A nanobody against ribosomal protein uS2

The binder covers a surface of helices and neighbouring loops on small ribosomal subunit protein uS2 from Candidatus Jorgensenbacteria, where charged and nonpolar side chains lie together. All structures and binding effects described here are computed, and none has been measured.

Target sequence: MSLTVLDESKIAEMAEKGVILGHKKSKTHPSMKPIIIDTKNDVELLDPQAVVESVESAVAFLKEKSKPGFLALFVGAIPGIKEEIKSFAEEFAMPYVTNRWLGGTLTNFSVISKQTRYYEDLIAKQERGELAKYTKKEQLGFTKEIEKMRENFQGLTRLTRLPDWMLVVDIREHDTAVREARKMKIPVVAIVDSDDNPELVPHPIYASDHSKESVRWVIEHLRKGLQEAAQVQVQDTQVK

Starting nanobody sequence: EVQLVESGGGLVQAGGSLRLSCVASGIDIEDNAMAWYRQPPGNERDWVATIEDDIGSYADSVKGRFTVSRDNAKNTLYLQMNSLEPEDTATYYCWDVSTMIWGQGTLVTVSS

The two are predicted to dock like this:
């Protein structure tokens, strides 16, 4: 007997948003086979019970890991989704990567963080007018450098230390990020579709990563979980 | 002990404006990310805005109408709410992101 019982309205919502819609059967990763409940028109369907249980397990992990002072890194560069990733990170004042992952962000953190600090310092000097003493050509050079660095470092300014956990949307696109997190023993919560290897991350969420509505559905559940974690922390402090 | 005390709530007609304040003690808000949330009657608490380093981020439902700001000398967080709608009726809470400490809330009622 399952620990979670789905009603038909929840299953219909998940199907409507494409949450349980996997890829073609020929692309199914062997470790995902136990999660597949059916195949229709050569397309794998994820078990809705397994999907819900994976979301609940990930939310429980986030609540446990997200104590006062926590730091989490949010990674997702899929067009149309990266704005949701950025907004989620901004709600909690967390760092994010929504363009490209710089190799060494975790495994070579000291070097990457120095570049981030240089970027911040350069912006601060521009805002204080300290660059006005340079020629027009030099000022244009600084402006171009700032704009180039913004794409890679804007989301990293809050990454002041290695994160306590990471969210990764599309583990194939961010293979380097997942490998760095594993080497540094940083827990990863990630969406895992039928063609992905769920064993690459400790907290897989079984769901379509090729439906934008599915990804949004997952993100919303995680967002609510973090909001609930904050409320629980206040309650525990007041009791004690 | 960290304490956050909201004020400035009240009854306002639709289309009106209101400014909420959150006075902090036990922390320096200059060093922290601070946020506003709201809880409409009978509903879940929703994110409104977050500020860090004088840069504000906003939920889509309030962009262009609400502005988060702070006065570090007074250790006070503000929420300027313009063009209020009945749907903005809620208890508004300030939140210190780093310590995860909530204020006790201030009620805003927007009448049609």
């Amino acid at each position: 007997m399952s620990l979670t019982v789905l009603d038909e309205s929840k299953i219909a919502e998940m199907a409507e948003k494409g949450v349980i819609l996997g890829h073609k059967k020929s692309k199914t990763h062997p470790s995902m086979k136990p999660i597949i409940i059916d195949t229709k028109n050569d397309v794998e369907l994820l078990d809705p019970q397994a999907v819900v249980e994976s979301v609940e397990s990930a939310v429980a992990f986030l609540k446990e890991k997200s104590k006062p002072g926590f730091l989490a890194l949010f990674v997702g560069a899929i067009p149309g989704i990266k704005e949701e990733i950025k907004s989620f990170a901004e709600e909690f004042a967390m760092p994010y990567v929504t363009n490209r992952w710089l190799g060494g962000t975790l495994t070579n953190f000291s070097v990457i963080s120095k570049q981030t600090r240089y970027y911040e310092d350069l912006i601060a000097k521009q805002e204080r007018g300290e660059l006005a003493k340079y020629t027009k050509k030099e000022q244009l050079g600084f402006t171009k450098e700032i704009e180039k660095m913004r794409e890679n470092f804007q989301g990293l300014t809050r990454l002041t230390r290695l994160p306590d956990w990471m969210l990764v949307v599309d583990i194939r696109e961010h293979d380097t990020a997942v490998r760095e997190a594993r080497k540094m023993k940083i827990p990863v919560v990630a969406i895992v579709d039928s063609d992905d290897n769920p064993e690459l991350v400790p907290h897989p969420i079984y769901a379509s990563d090729h439906s934008k509505e599915s990804v949004r559905w997952v993100i919303e559940h995680l967002r609510k979980g973090l909001q609930e974690a904050a409320q629980v922390q206040v309650q525990d402090t007041q009791v004690k | 002990e960290v304490q956050l005390v909201e004020s400035g709530g009240g009854l306002v007609q639709a289309g009106g404006s209101l400014r909420l304040s959150c006075v902090a003690s036990g922390i320096d808000i200059e060093d922290n990310a601070m946020a506003w949330y709201r809880q409409p009657p009978g509903n879940e608490r929703d994110w409104v805005a977050t500020i860090e380093d004088d840069i504000g981020s906003y939920a889509d439902s309030v962009k262009g109408r609400f502005t988060v700001s702070r006065d570090n000398a007074k250790n006070t967080l503000y929420l300027q709410m313009n063009s209020l709608e009945p749907e903005d009726t809620a208890t508004y809470y300030c939140w210190d992101v780093s310590t995860m400490i909530w204020g006790q809330g201030t009620l805003v009622t927007v009448s049609s």

Residues are numbered sequentially along each chain, without an antibody numbering scheme. The target surface includes helical residues E90 to F92 and several between R223 and Q231, with S66 to F70, A93 and R158 in loops. Each round makes replacements in the reference, the best design so far, and is judged against it.

What does N32W, in CDR1, do to the starting design?

Prediction: The variant is expected to be a much weaker binder and is set aside. Neither asparagine nor tryptophan touches the target steadily here. Elsewhere, binder E44 settles against target K224 but nears the like-charged target E220, and binder I101 replaces binder W102 against target V234. Repulsion may contribute, but nothing at position 32 explains the loss directly.

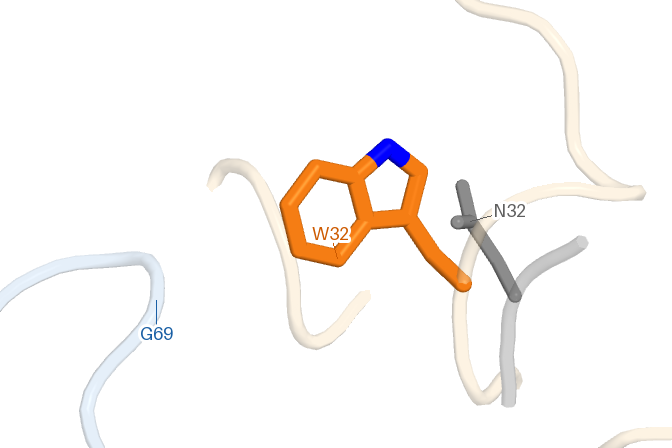
N32W is shown near target G69, with the old side chain gray, the new one orange and the target blue. Throughout, dashed lines are the polar contacts of just the one model drawn; only those that persist from model to model count as bonds in the text.

How does S98V, in CDR3, fare?

Prediction: Binding is expected to be about the same, so the reference keeps serine. Both residues hydrogen-bond to target G69 backbone to backbone, an interaction that needs no particular side-chain group.

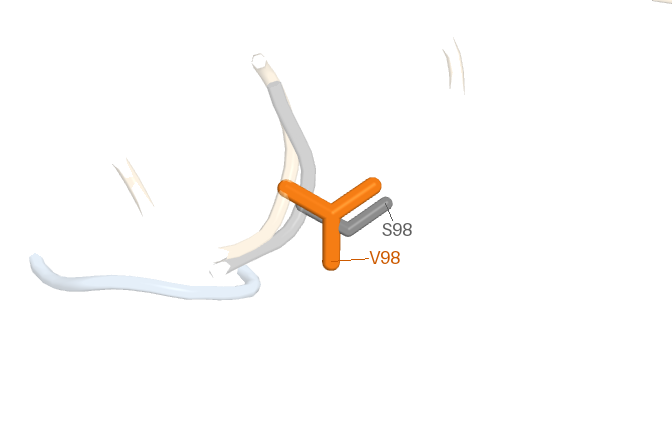
S98V is shown, with no target residue near enough to draw.

What follows from M100E, also in CDR3?

Prediction: A much weaker binder is expected, and methionine stays. It rests against target K67, P68, F70, A230 and Q233, whereas the glutamate variant cannot be placed reliably on the target. Burying a charge among proline, phenylalanine and alanine is probably costly.

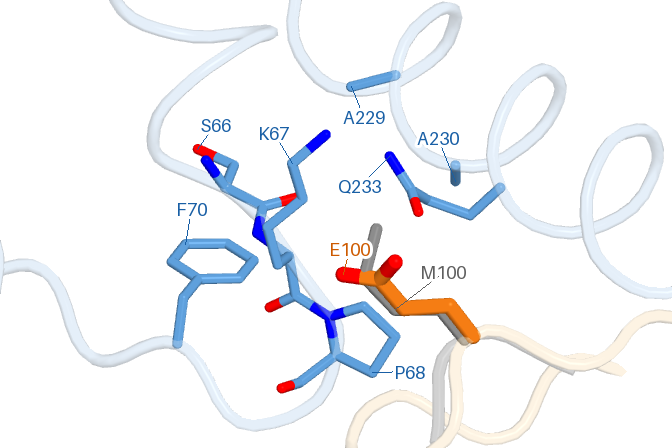
M100E is overlaid on the reference pose, with target S66, K67, P68, F70, A229, A230 and Q233.

What happens with S57I+T99D, in CDR2 and CDR3 respectively?

Prediction: This design is expected to be a much weaker binder, and neither replacement is kept. Binder position 57 still lies against target E90, and position 99 still only grazes target P68. These contacts do not explain the loss, and either replacement could be responsible.

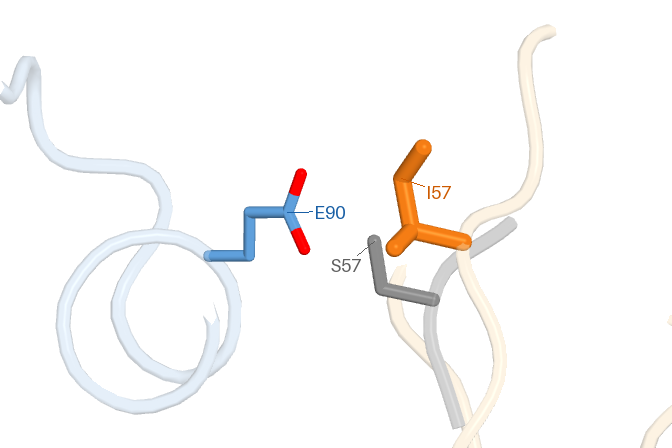
S57I is shown beside target E90.

How does D31K+E52Q, in CDR1 and CDR2, compare?

Prediction: The pair is expected to give a stronger binder, which becomes the reference. Binder position 31 has no stable target contact before or after. At position 52, glutamine stays against target R158 and trades glutamate's salt bridge for a hydrogen bond, which its neutral amide can accept from arginine. Both replacements make the binder less negative, which might suit the acidic target E90 and E91, but neither can be credited alone.

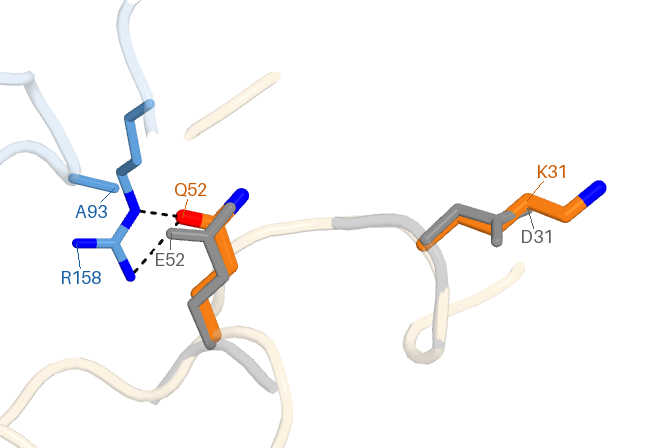
D31K+E52Q is shown with target A93 and R158.

What is the effect of S57K+V97Y, in CDR2 and CDR3?

Prediction: The result is expected to be a much weaker binder and is dropped. At binder position 57, a hydrogen bond to target E90 becomes a salt bridge. Binder V97 sits against target F92, while tyrosine only brushes target G69 and F92. The larger ring may not fit where valine does, though the two effects are not separated. A new salt bridge does not guarantee a gain.

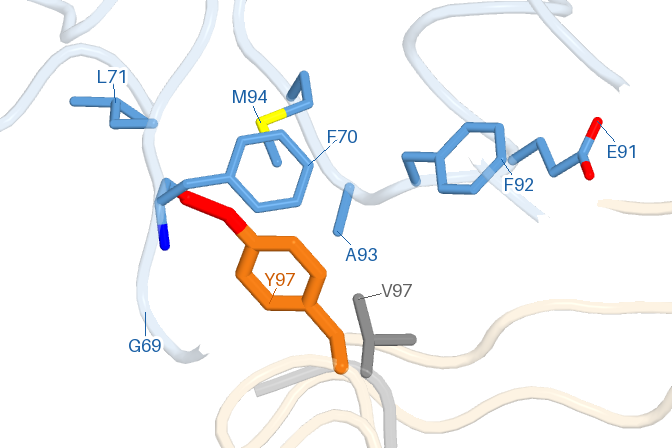
V97Y is shown with target G69, F70, L71, E91, F92, A93 and M94.

Where does T50L+S98T, in the same two loops, lead?

Prediction: It is expected to yield a much weaker binder, so the reference stands. Binder T50 hydrogen-bonds to the backbone of target E91, and binder S98 to that of target G69. The variant has no dependable bound arrangement. Leucine lacks threonine's hydroxyl, and position 98 tolerates valine, so T50L is the likelier cause.

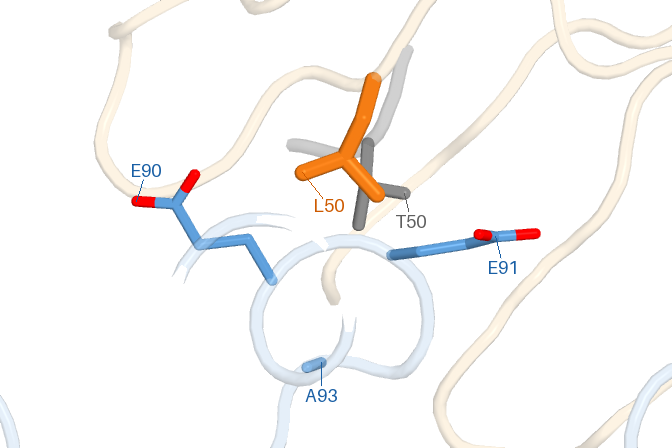
T50L is shown with target E90, E91 and A93.

What does Q52D do in CDR2?

Prediction: An about equally strong binder is expected, and glutamine remains. Aspartate stays against target R158 and forms a salt bridge in place of the hydrogen bond. Either pairing seems acceptable, which cautions against attributing the earlier gain simply to removing this position's charge.

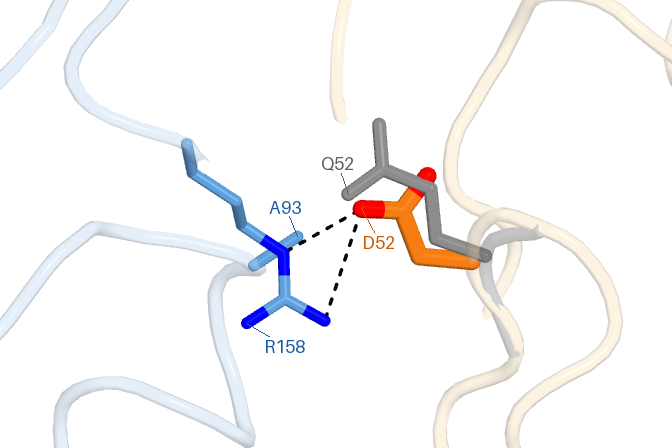
Q52D is shown with target A93 and R158.

How does the design respond to I55V, in CDR2?

Prediction: Its expected binding is essentially unchanged, and isoleucine stays. Neither side chain holds a lasting contact with the target, so losing one carbon probably matters little.

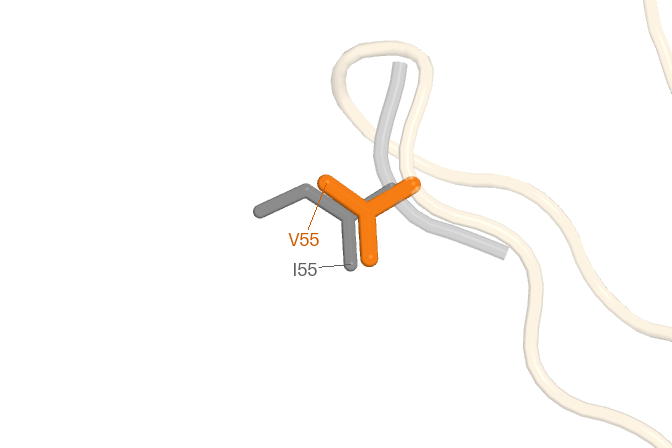
I55V is shown, with no target residue within drawing range.

What comes of T50D+S98G, in CDR2 and CDR3?

Prediction: This variant is expected to be a much weaker binder and is discarded. The reference's hydrogen bonds to the backbones of target E91 and G69 give way to an uncertain placement. Aspartate would bring negative charge near target E90 and E91, while glycine may loosen CDR3. Either could contribute.

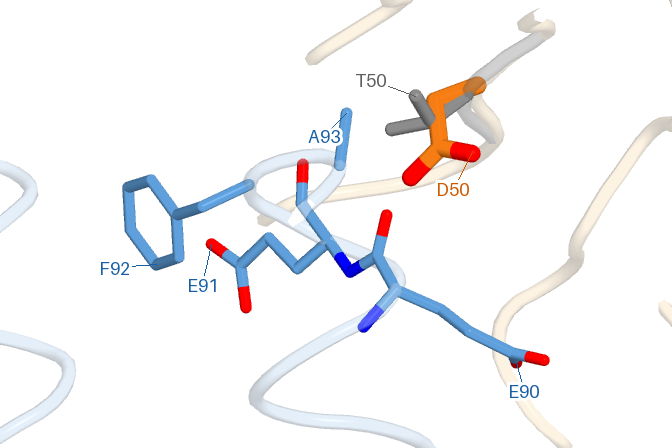
T50D is overlaid on the reference pose, with target E90, E91, F92 and A93.

How does S57G, in CDR2, turn out?

Prediction: The binder is expected to be about as strong as before, and serine is retained. Glycine gives up the hydrogen bond to target E90 and hardly reaches that residue, while binder W47 gains contact with it. The bond may be worth little, or the tryptophan may compensate.

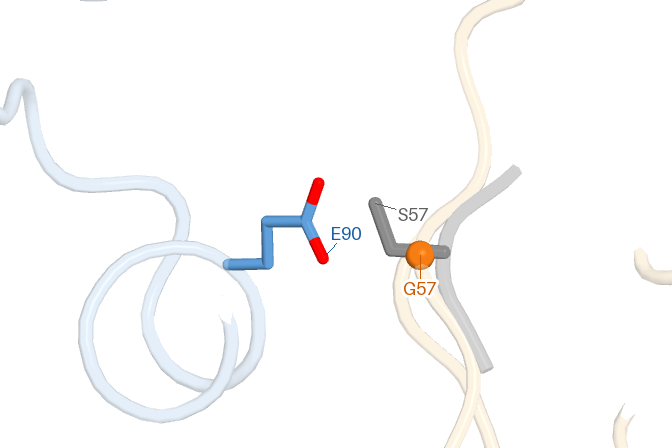
S57G is shown beside target E90.

What happens with T50Y, in CDR2?

Prediction: A much weaker binder is expected, so threonine stays. Where threonine bonds to the backbone of target E91, tyrosine leaves the complex without a trustworthy fit. Tyrosine also has a hydroxyl, but carries it at the end of a large ring, suggesting that size and reach matter here.

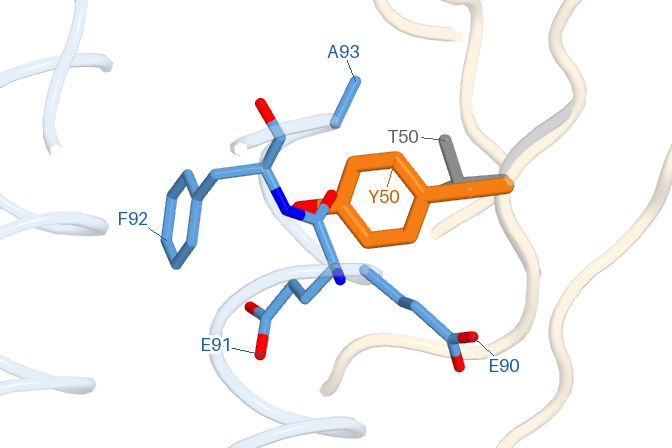
T50Y is overlaid on the reference pose, with target E90, E91, F92 and A93.

What follows from M100W, in CDR3?

Prediction: The variant is expected to be a stronger binder and becomes the reference. Tryptophan keeps methionine's contacts with target K67, P68, F70 and A230 and also reaches target S66 and A229. Elsewhere, binder D46 gains a hydrogen bond to target Q227. The broad ring probably fills the space between loop and helix more fully, and a preference for nonpolar bulk also fits the loss with glutamate.

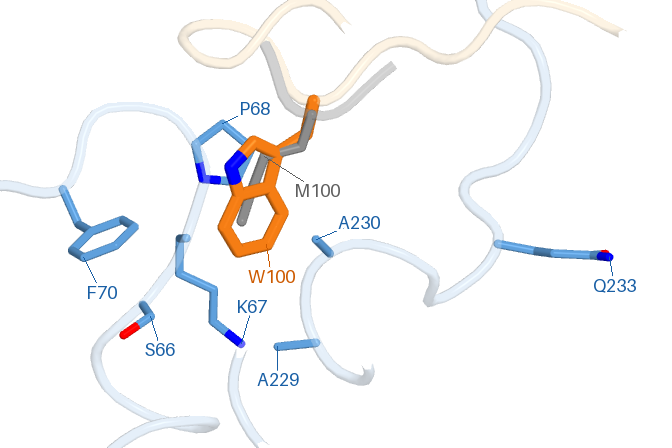
M100W is shown with target S66, K67, P68, F70, A229, A230 and Q233.

How does T50I+Q52E, both in CDR2, compare?

Prediction: This combination is expected to be a much weaker binder and is not kept. Binder T50 and Q52 hydrogen-bond to target E91 and R158 respectively, but the variant's bound position is unresolved. Isoleucine branches like threonine yet lacks its hydroxyl. Since glutamate at position 52 pairs with target R158 in the starting design, T50I is the stronger suspect, though it is not isolated.

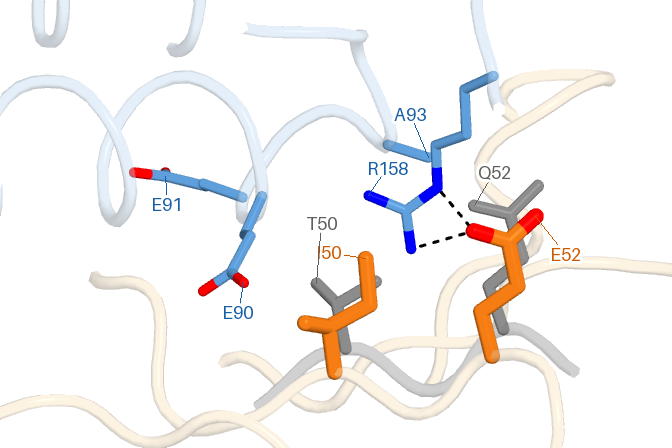
T50I+Q52E is shown with target E90, E91, A93 and R158.

The best design overall carries D31K+E52Q+M100W. It is expected to be a much stronger binder than the starting nanobody, and its interface is modelled with confidence.

Final sequence: EVQLVESGGGLVQAGGSLRLSCVASGIDIEKNAMAWYRQPPGNERDWVATIQDDIGSYADSVKGRFTVSRDNAKNTLYLQMNSLEPEDTATYYCWDVSTWIWGQGTLVTVSS

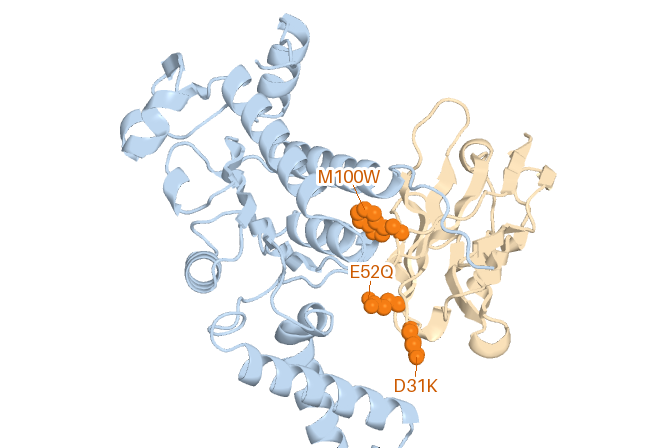
The whole final complex is shown with the target pale blue, the binder pale orange and the side chains from D31K+E52Q+M100W as orange spheres.

Against this target, the predictions favor a large hydrophobic side chain at binder position 100, with tryptophan the best of those tried. They also favor threonine at 50, whose small hydroxyl-bearing side chain reaches the backbone of target E91. Position 52 suits a polar partner for target R158, with glutamine and aspartate comparable in designs carrying binder K31. Valine at 97 meets target F92, and serine or valine at 98 preserves the backbone bond to target G69. Binder Y37, W47, W95 and W102 supply aromatic contacts with the target helices, though they are never varied.

The predictions disfavor glutamate at binder position 100, tryptophan at 32 and every tested design that replaces T50. Small residues suffice at 57. Larger ones there, like tyrosine at 97 and aspartate at 99, appear only in pairs predicted to bind much more weakly, so they call for caution without individual blame.